The target is the TIGR00725 family protein from Parcubacteria group, and the binder is a 65-residue minibinder.

Target sequence: MAIKKQKSKIKVAVIGSSRYDEIDDVHRKIAYDIGRAIADSECILLTGGGKGVSEFVANGAIENGGLCIGISPADSYKNHVDVFKNPAHVFDALIFTGFGHKGRNVVLIRSCDIVIALDGGVGTLNELTIALDEGKDIGILSGSGLILNYFLDFYNKISNQRKFNGSVIVKDKPKELIKALIELHLEDRN

Starting binder sequence: DDDDDNVVRVIVPFNEDGQREVVVTLDKDNDDPVVVPGVSRGREFAIIFSLDDDGLLDIDVVELD

The two are predicted to dock like this:
């Protein structure tokens, strides 16, 4: 059992594609299993409040007893649902920043201890580079899409020139990834 | 002159009866955090809002025993 110092539970942000209608059943299950693993590890899930990956992860967490907080780019519930077309019922709480996607990304990443990235695009890459610059530990599942593979290549190359305060790890399975991230966070940061 | 720039809305379950919208006002001249309690599925938690030194929104979530 890796025990964090008894201040607060670990906060895990999950980032990925908001285009859930393009995500096949295998990727939906992987996202759900990430959510379950976060809940089973007694971590708190943070998401950007959006459709797709974050929604499936939120379902996995909530259905397995986890706490899930959404940090929305919208300025209100009505804006979140009607303009952004985002879900509302998969979160224990929703925070409406009003900062739009890019501004919200900064708040989401700064609010967490650990970041897990699933298959995504340029928006996910934006969040990953914020996470790297903020010194967050980052987890990626192997077999991720093109953008995440380029991020890993970039990270490996630039790490020879600059030491980052956080680490990037890759695992094959959701449970293994979550366990490894928690152990890393508790051991390497103090 | 920069009042009301730091207003955040939160929908949070305060009890078993439902959810409420809470309006959180953060003031650069008062660095005290604003605490929003919640209860969901028998779990008690708090969302803690503050501004960092640069005036950016800082959020923490704490589960209560």
């Amino acid at each position: 059992m890796a025990i964090k110092k008894q201040k607060s539970k670990i906060k895990v942000a999950v980032i990925g594609s908001s285009r859930y209608d393009e995500i096949d059943d295998v990727h939906r299950k992987i996202a759900y299993d990430i959510g379950r693993a976060i809940a089973d590890s007694e971590c708190i899930l943070l998401t950007g409040g959006g459709k797709g990956v974050s929604e499936f992860v939120a379902n996995g967490a909530i259905e397995n007893g986890g706490l899930c907080i959404g940090i929305s780019p919208a300025d209100s519930y009505k804006n979140h649902v009607d303009v952004f077309k985002n879900p509302a019922h998969v979160f224990d709480a929703l925070i409406f920043t009003g900062f739009g996607h890019k501004g919200r990304n900064v708040v989401l990443i700064r609010s967490c201890d650990i970041v897990i990235a699933l298959d995504g695009g340029v928006g996910t890459l934006n969040e990953l580079t914020i996470a790297l610059d903020e010194g967050k530990d980052i987890g990626i599942l192997s077999g991720s899409g093109l953008i995440l593979n380029y991020f890993l290549d970039f990270y490996n190359k630039i790490s020879n020139q600059r030491k980052f305060n956080g680490s990037v790890i890759v695992k094959d399975k959701p449970k293994e990834l979550i366990k490894a991230l928690i152990e890393l966070h508790l051991e390497d940061r103090n | 002159d920069d009042d009301d720039d730091n207003v955040v809305r939160v929908i949070v379950p305060f009890n078993e009866d439902g959810q409420r919208e809470v309006v959180v006002t953060l003031d650069k001249d008062n660095d005290d955090p604003v605490v929003v309690p919640g209860v969901s599925r028998g779990r008690e938690f708090a969302i803690i809002f503050s501004l960092d030194d640069d005036g950016l929104l800082d959020i923490d979530v704490v589960e209560l025993d």

All structures here are computed models, and every effect on binding is an estimate from them that no experiment has tested.

## Step 1: Arg41, Phe45 and Asp52

The substitutions were Arg41 to Met, Phe45 to Met and Asp52 to Leu. Together they were predicted to destabilize the complex strongly, so the starting design remained the incumbent. Binder Arg41, in a loop, had hydrogen-bonded to the backbone of target Gly66 and formed a salt bridge with target Asp92; Met41 made no lasting contact. On the fourth strand, Phe45 had touched target Leu67 and Ala93, whereas Met45 touched Leu67 and Asp92. Asp52, on the same strand, had paired with target Arg110, which Leu52 only grazed. Uncharged side chains cannot replace salt bridges, which may explain part of the loss, but the three changes cannot be separated.

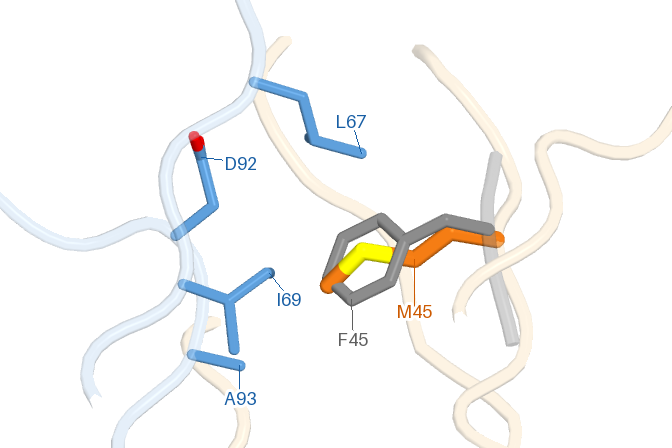
Phe45 to Met, with the old side chain in gray, the new one in orange and target Leu67, Ile69, Asp92 and Ala93 in blue. Here and below, any dashes link polar atoms that lie close in one sampled model; some don't hold up in repeat predictions, and the text doesn't count them.

## Step 2: Val8 and Pro13

Val8 to Tyr and Pro13 to Tyr, both on the binder's first strand, were predicted to stabilize the complex clearly. Both were carried forward. Val8 had only skimmed target Ile95 and Phe96; the side chain of Tyr8 hydrogen-bonded to the backbone of Thr97 and touched Phe99. Pro13 had rested on target Asp92, while Tyr13 reached Tyr77, Leu94 and Phe96 and paired backbone to backbone with Leu94. The binder also shifted on the target, with Ile11 now pairing with Phe96 instead of Leu94. The larger aromatic side chains probably helped by covering more of the target, though the shift blurs any residue-by-residue comparison.

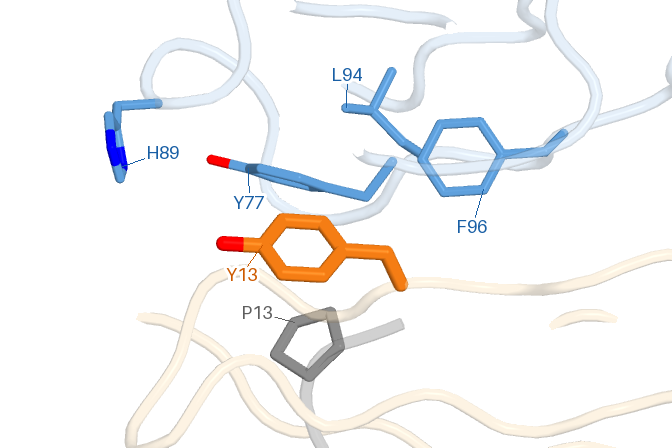
Pro13 to Tyr, with the old binder laid onto the new pose, beside target Tyr77, His89, Leu94 and Phe96.

## Step 3: Tyr13, Asn15 and Pro37

Next came Tyr13 to Leu, Asn15 to Gln and Pro37 to Glu. The predicted stability was essentially unchanged, and the incumbent was kept. Leu13 held the same target neighbors as Tyr13 (Tyr77, Leu94 and Phe96) and the same backbone pairing. In the loop after the first strand, the Asn15 side chain had hydrogen-bonded to the backbone of target His89 and Phe91; Gln15 reached the backbone of Ala88 instead, keeping its own backbone pairing with Asp92. Residue 37, on the third strand, had no lasting target contact in either form. The preserved backbone pairing at 13 and 15 may account for the small effect.

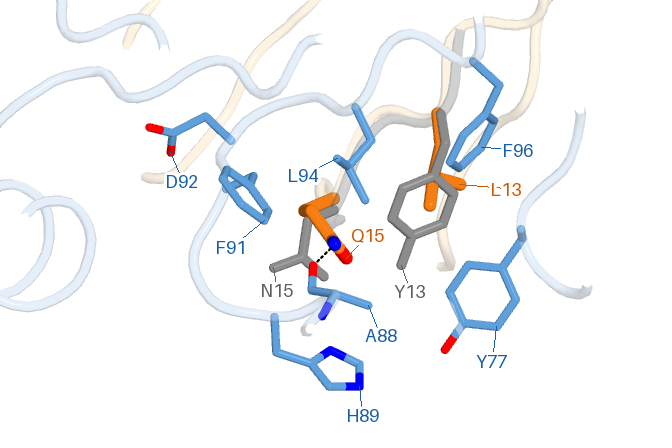
Tyr13 to Leu and Asn15 to Gln, near target Tyr77, Ala88, His89, Phe91, Asp92, Leu94 and Phe96.

## Step 4: Arg43 and Val62

Arg43 to Leu and Val62 to Leu left the predicted stability about where it was, and neither was adopted. Arg43, on the fourth strand, sat close to target Lys9, a like charge, while its side chain hydrogen-bonded to the backbone of Gly65 and Gly66 and touched Gly66 and Leu67. Leu43 kept only the Leu67 contact. Val62, on the fifth strand, had touched target Lys5; Leu62 merely brushed Ser8. Relief from the repulsion with Lys9 may have offset the lost hydrogen bonds.

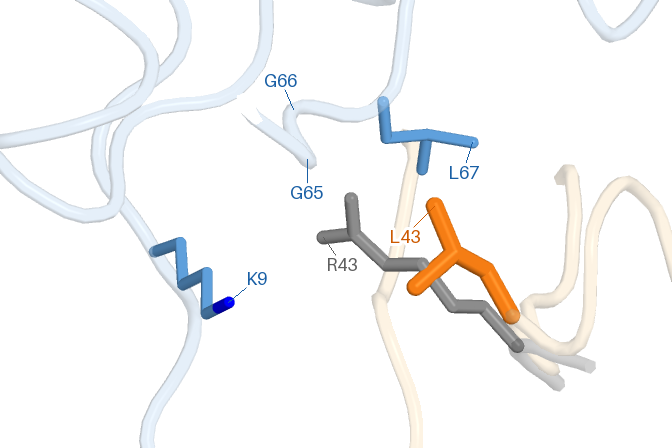
Arg43 to Leu, beside target Lys9, Gly65, Gly66 and Leu67.

## Step 5: Ala46 and Glu63

The substitutions Ala46 to Leu and Glu63 to Leu were predicted to make no real difference to the complex, so the incumbent stood. Ala46, on the fourth strand, had touched target Ile3, a contact Leu46 did not hold. Glu63, near the end of the fifth strand, had formed a salt bridge with target Lys9; Leu63 still lay against Lys9 but could not pair with its charge. The contacts do not show why losing that salt bridge cost so little.

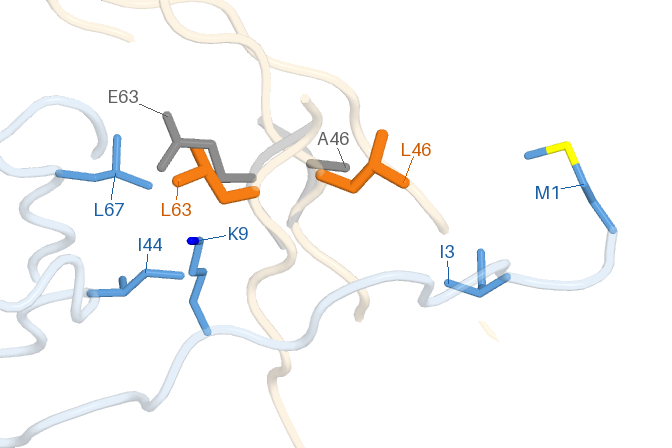
Glu63 to Leu and Ala46 to Leu, near target Met1, Ile3, Lys9, Ile44 and Leu67.

## Step 6: Phe45, Asp58 and Ile59

Phe45 to Met, Asp58 to Trp and Ile59 to Tyr were tried together, and a strong destabilization of the complex was predicted. The incumbent was retained. Phe45 had touched target Leu67, Ile69 and Ala93, of which Met45 kept only Leu67. Asp58, on the fifth strand, had no lasting contact, while Trp58 lay against target Arg110 and Ser111. Ile59 had nestled against Ile95 and Val107. Tyr59 kept both and added Leu46, Ile71 and Ser111. New contacts therefore did not bring a better prediction; one possibility is that the bulkier side chains fitted poorly.

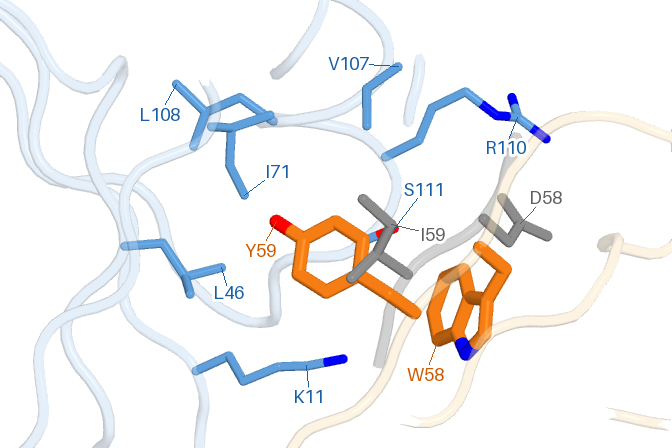
Ile59 to Tyr and Asp58 to Trp, near target Lys11, Leu46, Ile71, Val107, Leu108, Arg110 and Ser111.

## Step 7: Val12 and Val61

With Val12 to Phe and Val61 to Gln, the complex was predicted to be strongly destabilized, and both substitutions were dropped. Val12, on the first strand, had just grazed target Leu94 and Ile95; Phe12 pressed on Ala93, where binder Phe14 lost its own contact. Val61, on the fifth strand, had lain against Ile44 and Ile69. Gln61 touched those two and Leu67. A polar amide among such greasy target residues is a plausible cost, but the effect of Phe12 cannot be told apart from it.

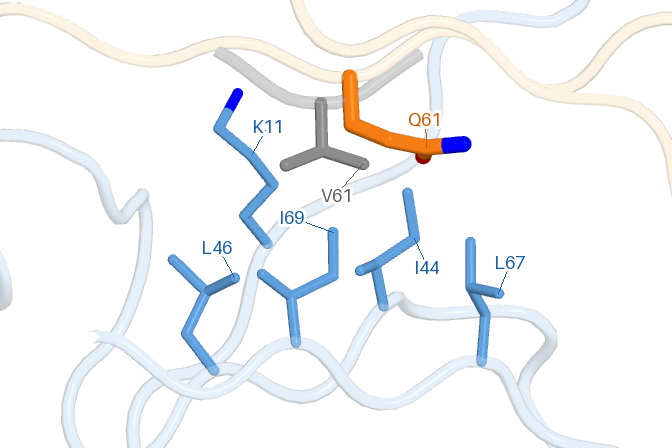
Val61 to Gln, among target Lys11, Ile44, Leu46, Leu67 and Ile69.

## Step 8: Ile11 and Tyr13

For Ile11 to Thr with Tyr13 to Leu, the prediction was no meaningful change in stability, and the incumbent stayed. Thr11 kept the backbone pairing with target Phe96 and the contact with its ring that Ile11 had made. Leu13 again retained Tyr77, Leu94 and Phe96, along with the backbone pairing to Leu94. Backbone hydrogen bonds depend little on side-chain identity, which may be why this part of the strand tolerated both changes.

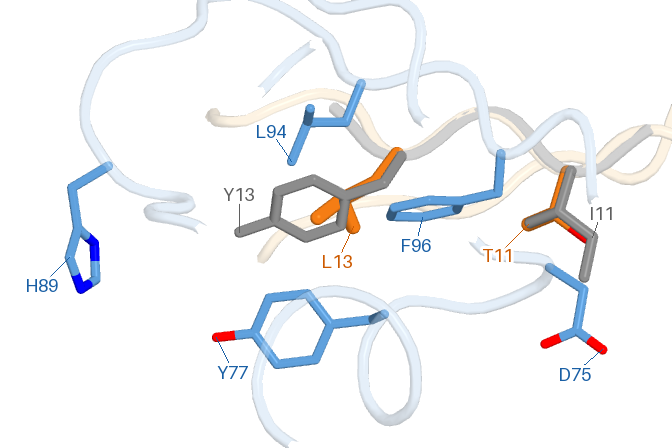
Tyr13 to Leu and Ile11 to Thr, near target Asp75, Tyr77, His89, Leu94 and Phe96.

## Step 9: Tyr8, Val12 and Asn15

Tyr8 to His, Val12 to Phe and Asn15 to Arg were predicted to destabilize the complex, plainly though not drastically. None was carried forward. His8 still touched target Phe99 but lost the hydrogen bond to the backbone of Thr97. Phe12 lay against Ala93 and Ile95. Arg15 touched Ile62, Phe91 and Asp92 and kept a side-chain hydrogen bond to the backbone of His89, though not the one to Phe91. A positive charge near Asp92 would be expected to help, so the contacts at 15 do not explain the result.

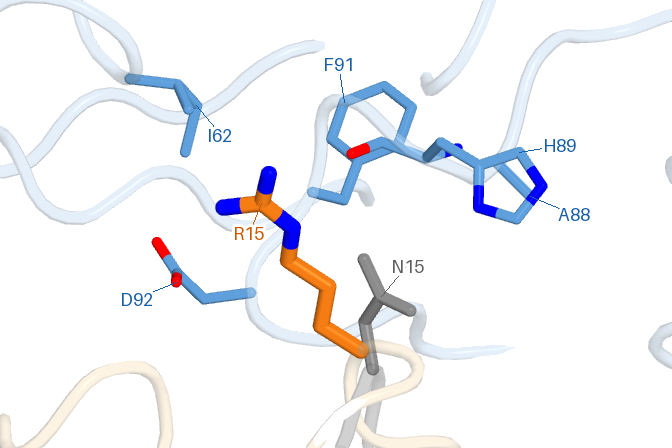
Asn15 to Arg, beside target Ile62, Ala88, His89, Phe91 and Asp92.

## Step 10: Tyr8, Tyr13 and Phe14

Tyr8 to Gln, Tyr13 to Val and Phe14 to Met, all on the first strand, had next to no predicted effect on stability. The incumbent was unchanged. Gln8 kept the contact with target Phe99 and lost the hydrogen bond to Thr97. Val13 held Tyr77, Phe96 and the backbone pairing with Leu94, but no longer lay against the Leu94 side chain. Phe14 had rested on Ala93, which Met14 only skimmed. The surviving backbone pairing may again have limited the damage.

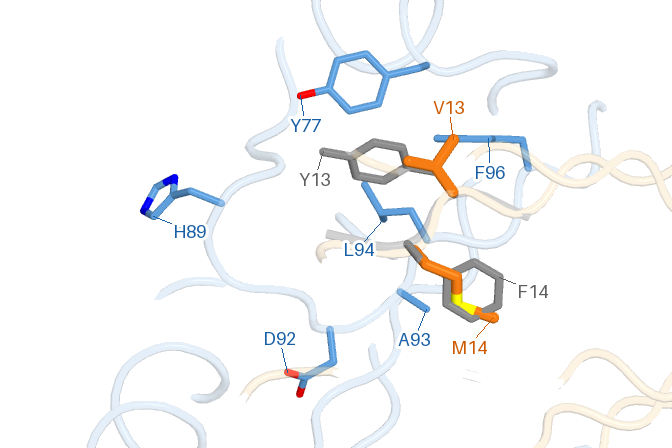
Tyr13 to Val and Phe14 to Met, near target Tyr77, His89, Asp92, Ala93, Leu94 and Phe96.

## Step 11: Arg43 and Ile59

The pair Arg43 to Phe and Ile59 to Gln was predicted to destabilize the complex strongly, leaving the incumbent in place. The model did not settle on a trustworthy arrangement, so the new contacts cannot be described. What was at stake is clear: Arg43's hydrogen bonds to the backbone of target Gly65 and Gly66, and Ile59's contacts with Ile95 and Val107. Polar Gln59 would be expected to suit those two aliphatic residues poorly, but Phe43 may have contributed as well.

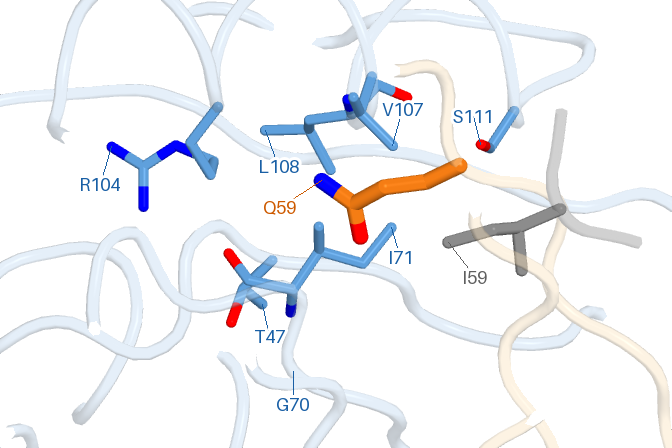
Ile59 to Gln, with the variant laid onto the earlier pose, near target Thr47, Gly70, Ile71, Arg104, Val107, Leu108 and Ser111.

## Step 12: Leu56 and Ile59

Leu56 to Tyr and Ile59 to Tyr, both on the fifth strand, were predicted to destabilize the complex to a clear degree, and the incumbent was kept. Leu56 had hardly met target Arg110, whereas Tyr56 lay against it. Tyr59 touched Lys11, Leu46, Ile71, Ile95 and Ser111 and hydrogen-bonded to Ser111, but gave up Val107. As in the earlier trial of Tyr59, added contacts did not bring a gain. Its size and polar hydroxyl may suit this greasy site less well than isoleucine.

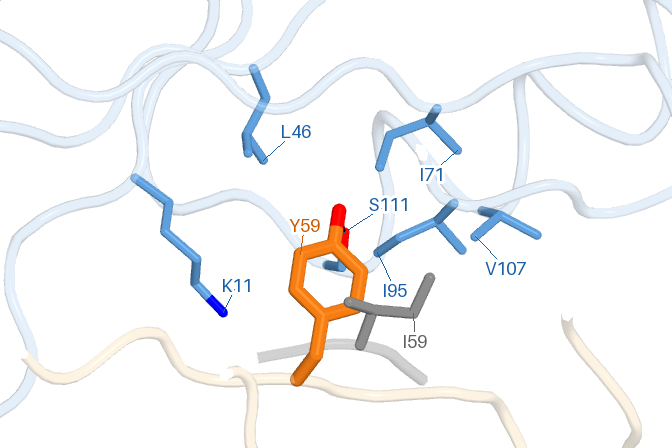
Ile59 to Tyr, near target Lys11, Leu46, Ile71, Ile95, Val107 and Ser111.

## Step 13: Val12, Tyr13 and Arg43

Val12 to Arg, Tyr13 to Glu and Arg43 to Glu were predicted to be strongly destabilizing as a set, and all were discarded. Arg12 and Glu13 each met only the edge of target Asp92. Glu13 thereby lost Tyr77, Leu94 and Phe96 together with the backbone pairing, and Glu43 made no lasting contact. Pairing with Phe96 passed from binder Ile11 to Arg9, so the first strand had moved. Glutamate near the like-charged Asp92 is a likely part of the problem.

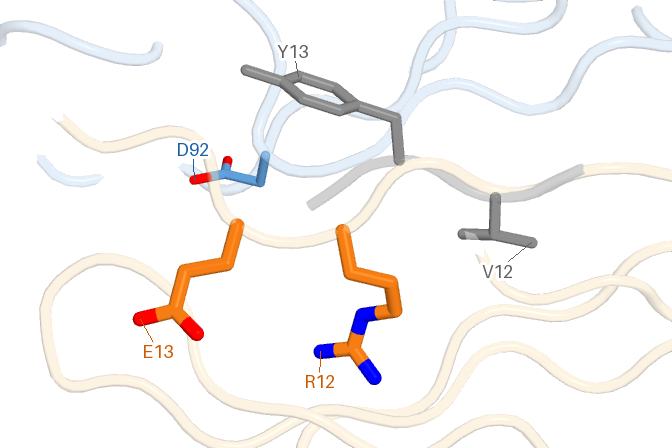
Tyr13 to Glu and Val12 to Arg, with the old binder laid onto the new pose, beside target Asp92.

## Step 14: Tyr8, Tyr13 and Gln19

Tyr8 to Val, Tyr13 to Trp and Gln19 to Glu were predicted to stabilize the complex clearly. The incumbent now carried Val8, Trp13 and Glu19. Val8, a return to the starting residue, only grazed target Phe99 and lost the hydrogen bond to Thr97. Trp13 kept Tyr77, Leu94, Phe96 and the backbone pairing, and it also reached Ala88 and His89. Glu19, in a loop, brushed His89, where Gln19 had made no lasting contact. The broader aromatic surface of tryptophan is the likeliest source of the gain, though it was not tested alone.

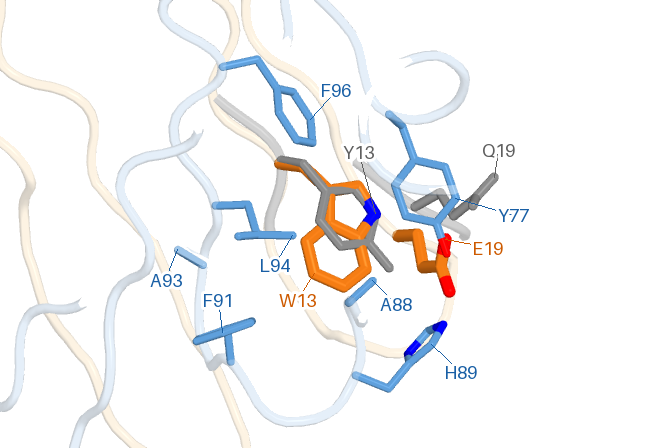
Tyr13 to Trp and Gln19 to Glu, near target Tyr77, Ala88, His89, Phe91, Ala93, Leu94 and Phe96.

## Step 15: Trp13, Ser40 and Leu56

Trp13 to Tyr, Ser40 to His and Leu56 to Glu were predicted to destabilize the complex plainly, and the incumbent held. Tyr13 gave up target Ala88 and His89. On the third strand, His40 kept Ser40's hydrogen bond to Asp92 and added one to the backbone of Gly65, but neighboring Arg41 lost both its salt bridge with Asp92 and its hydrogen bond to Gly66. Glu56 skimmed Arg110 much as Leu56 had. The smaller aromatic ring at 13 may explain some of the loss.

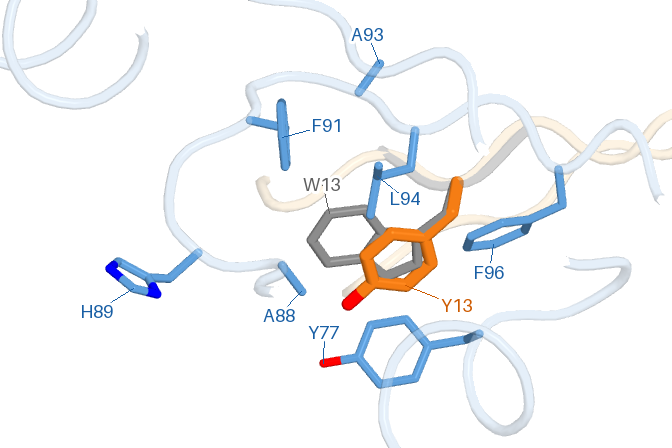
Trp13 to Tyr, near target Tyr77, Ala88, His89, Phe91, Ala93, Leu94 and Phe96.

## Step 16: Val39, Leu56 and Glu63

Val39 to Phe, Leu56 to Glu and Glu63 to Gln produced no appreciable predicted change, and the incumbent stayed. Residue 39, on the third strand, lacked a lasting target contact before and after. Glu56 again only grazed Arg110. Gln63 replaced the salt bridge to target Lys9 with a hydrogen bond and still touched Lys9 and Leu67, which may be why the loss of charge mattered little.

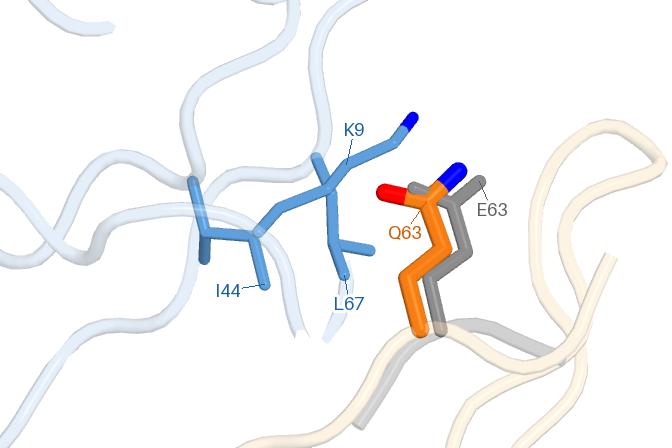
Glu63 to Gln, beside target Lys9, Ile44 and Leu67.

## Step 17: Ser40 and Glu63

Ser40 to His and Glu63 to Gln were likewise predicted to leave stability much as it was, and neither was adopted. His40 preserved the hydrogen bond and contact with target Asp92, and Gln63 repeated its hydrogen bond to Lys9. Since His40 and Glu56 have each now appeared in a neutral set, the earlier loss that included both points more toward Trp13 to Tyr, without proving it.

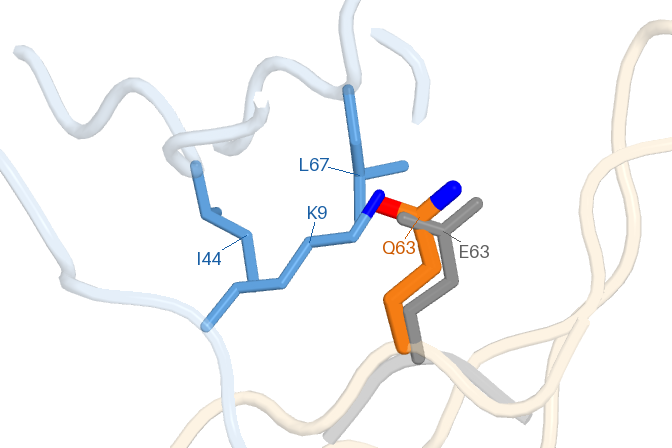
Glu63 to Gln, beside target Lys9, Ile44 and Leu67.

## Final design

The best design by prediction was the incumbent from step 14, which differs from the start by Pro13 to Trp and Gln19 to Glu.

Final binder sequence: DDDDDNVVRVIVWFNEDGEREVVVTLDKDNDDPVVVPGVSRGREFAIIFSLDDDGLLDIDVVELD

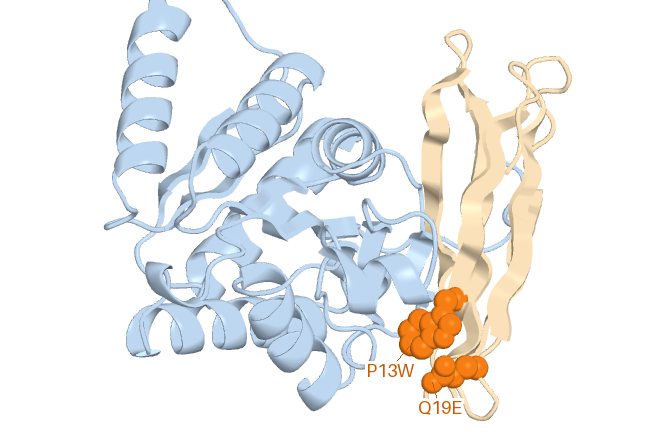
The whole final complex, with the target in pale blue, the binder in pale orange and the side chains that differ from the start as orange spheres.

## What this target wants from a binder

The predictions favor a first strand that pairs backbone to backbone with target Leu94 and Phe96 and carries a large aromatic residue at 13, facing Tyr77, Ala88, His89, Leu94 and Phe96. Tryptophan appeared in the best set; tyrosine, leucine and valine were serviceable, while glutamate came with a strong loss. Position 12 is better left as valine, since phenylalanine and arginine appeared only in losing sets.

On the fourth and fifth strands, the predictions favor greasy side chains against the target's aliphatic surface: phenylalanine at 45, isoleucine at 59 and valine at 61. Methionine at 45, tyrosine or glutamine at 59 and glutamine at 61 all accompanied losses, always alongside other changes.

Around this core, Arg41 opposite Asp92 and Asp52 opposite Arg110 are worth keeping, though they were only removed together. Asn15 suits the loop backbone near His89 and Phe91, but glutamine was tolerated. Position 63, facing Lys9, accepted glutamate, glutamine or leucine. Position 43 accepted leucine, whereas phenylalanine and glutamate there came with strong losses. Above all, the predictions favor fit and matching chemistry over simply adding contacts.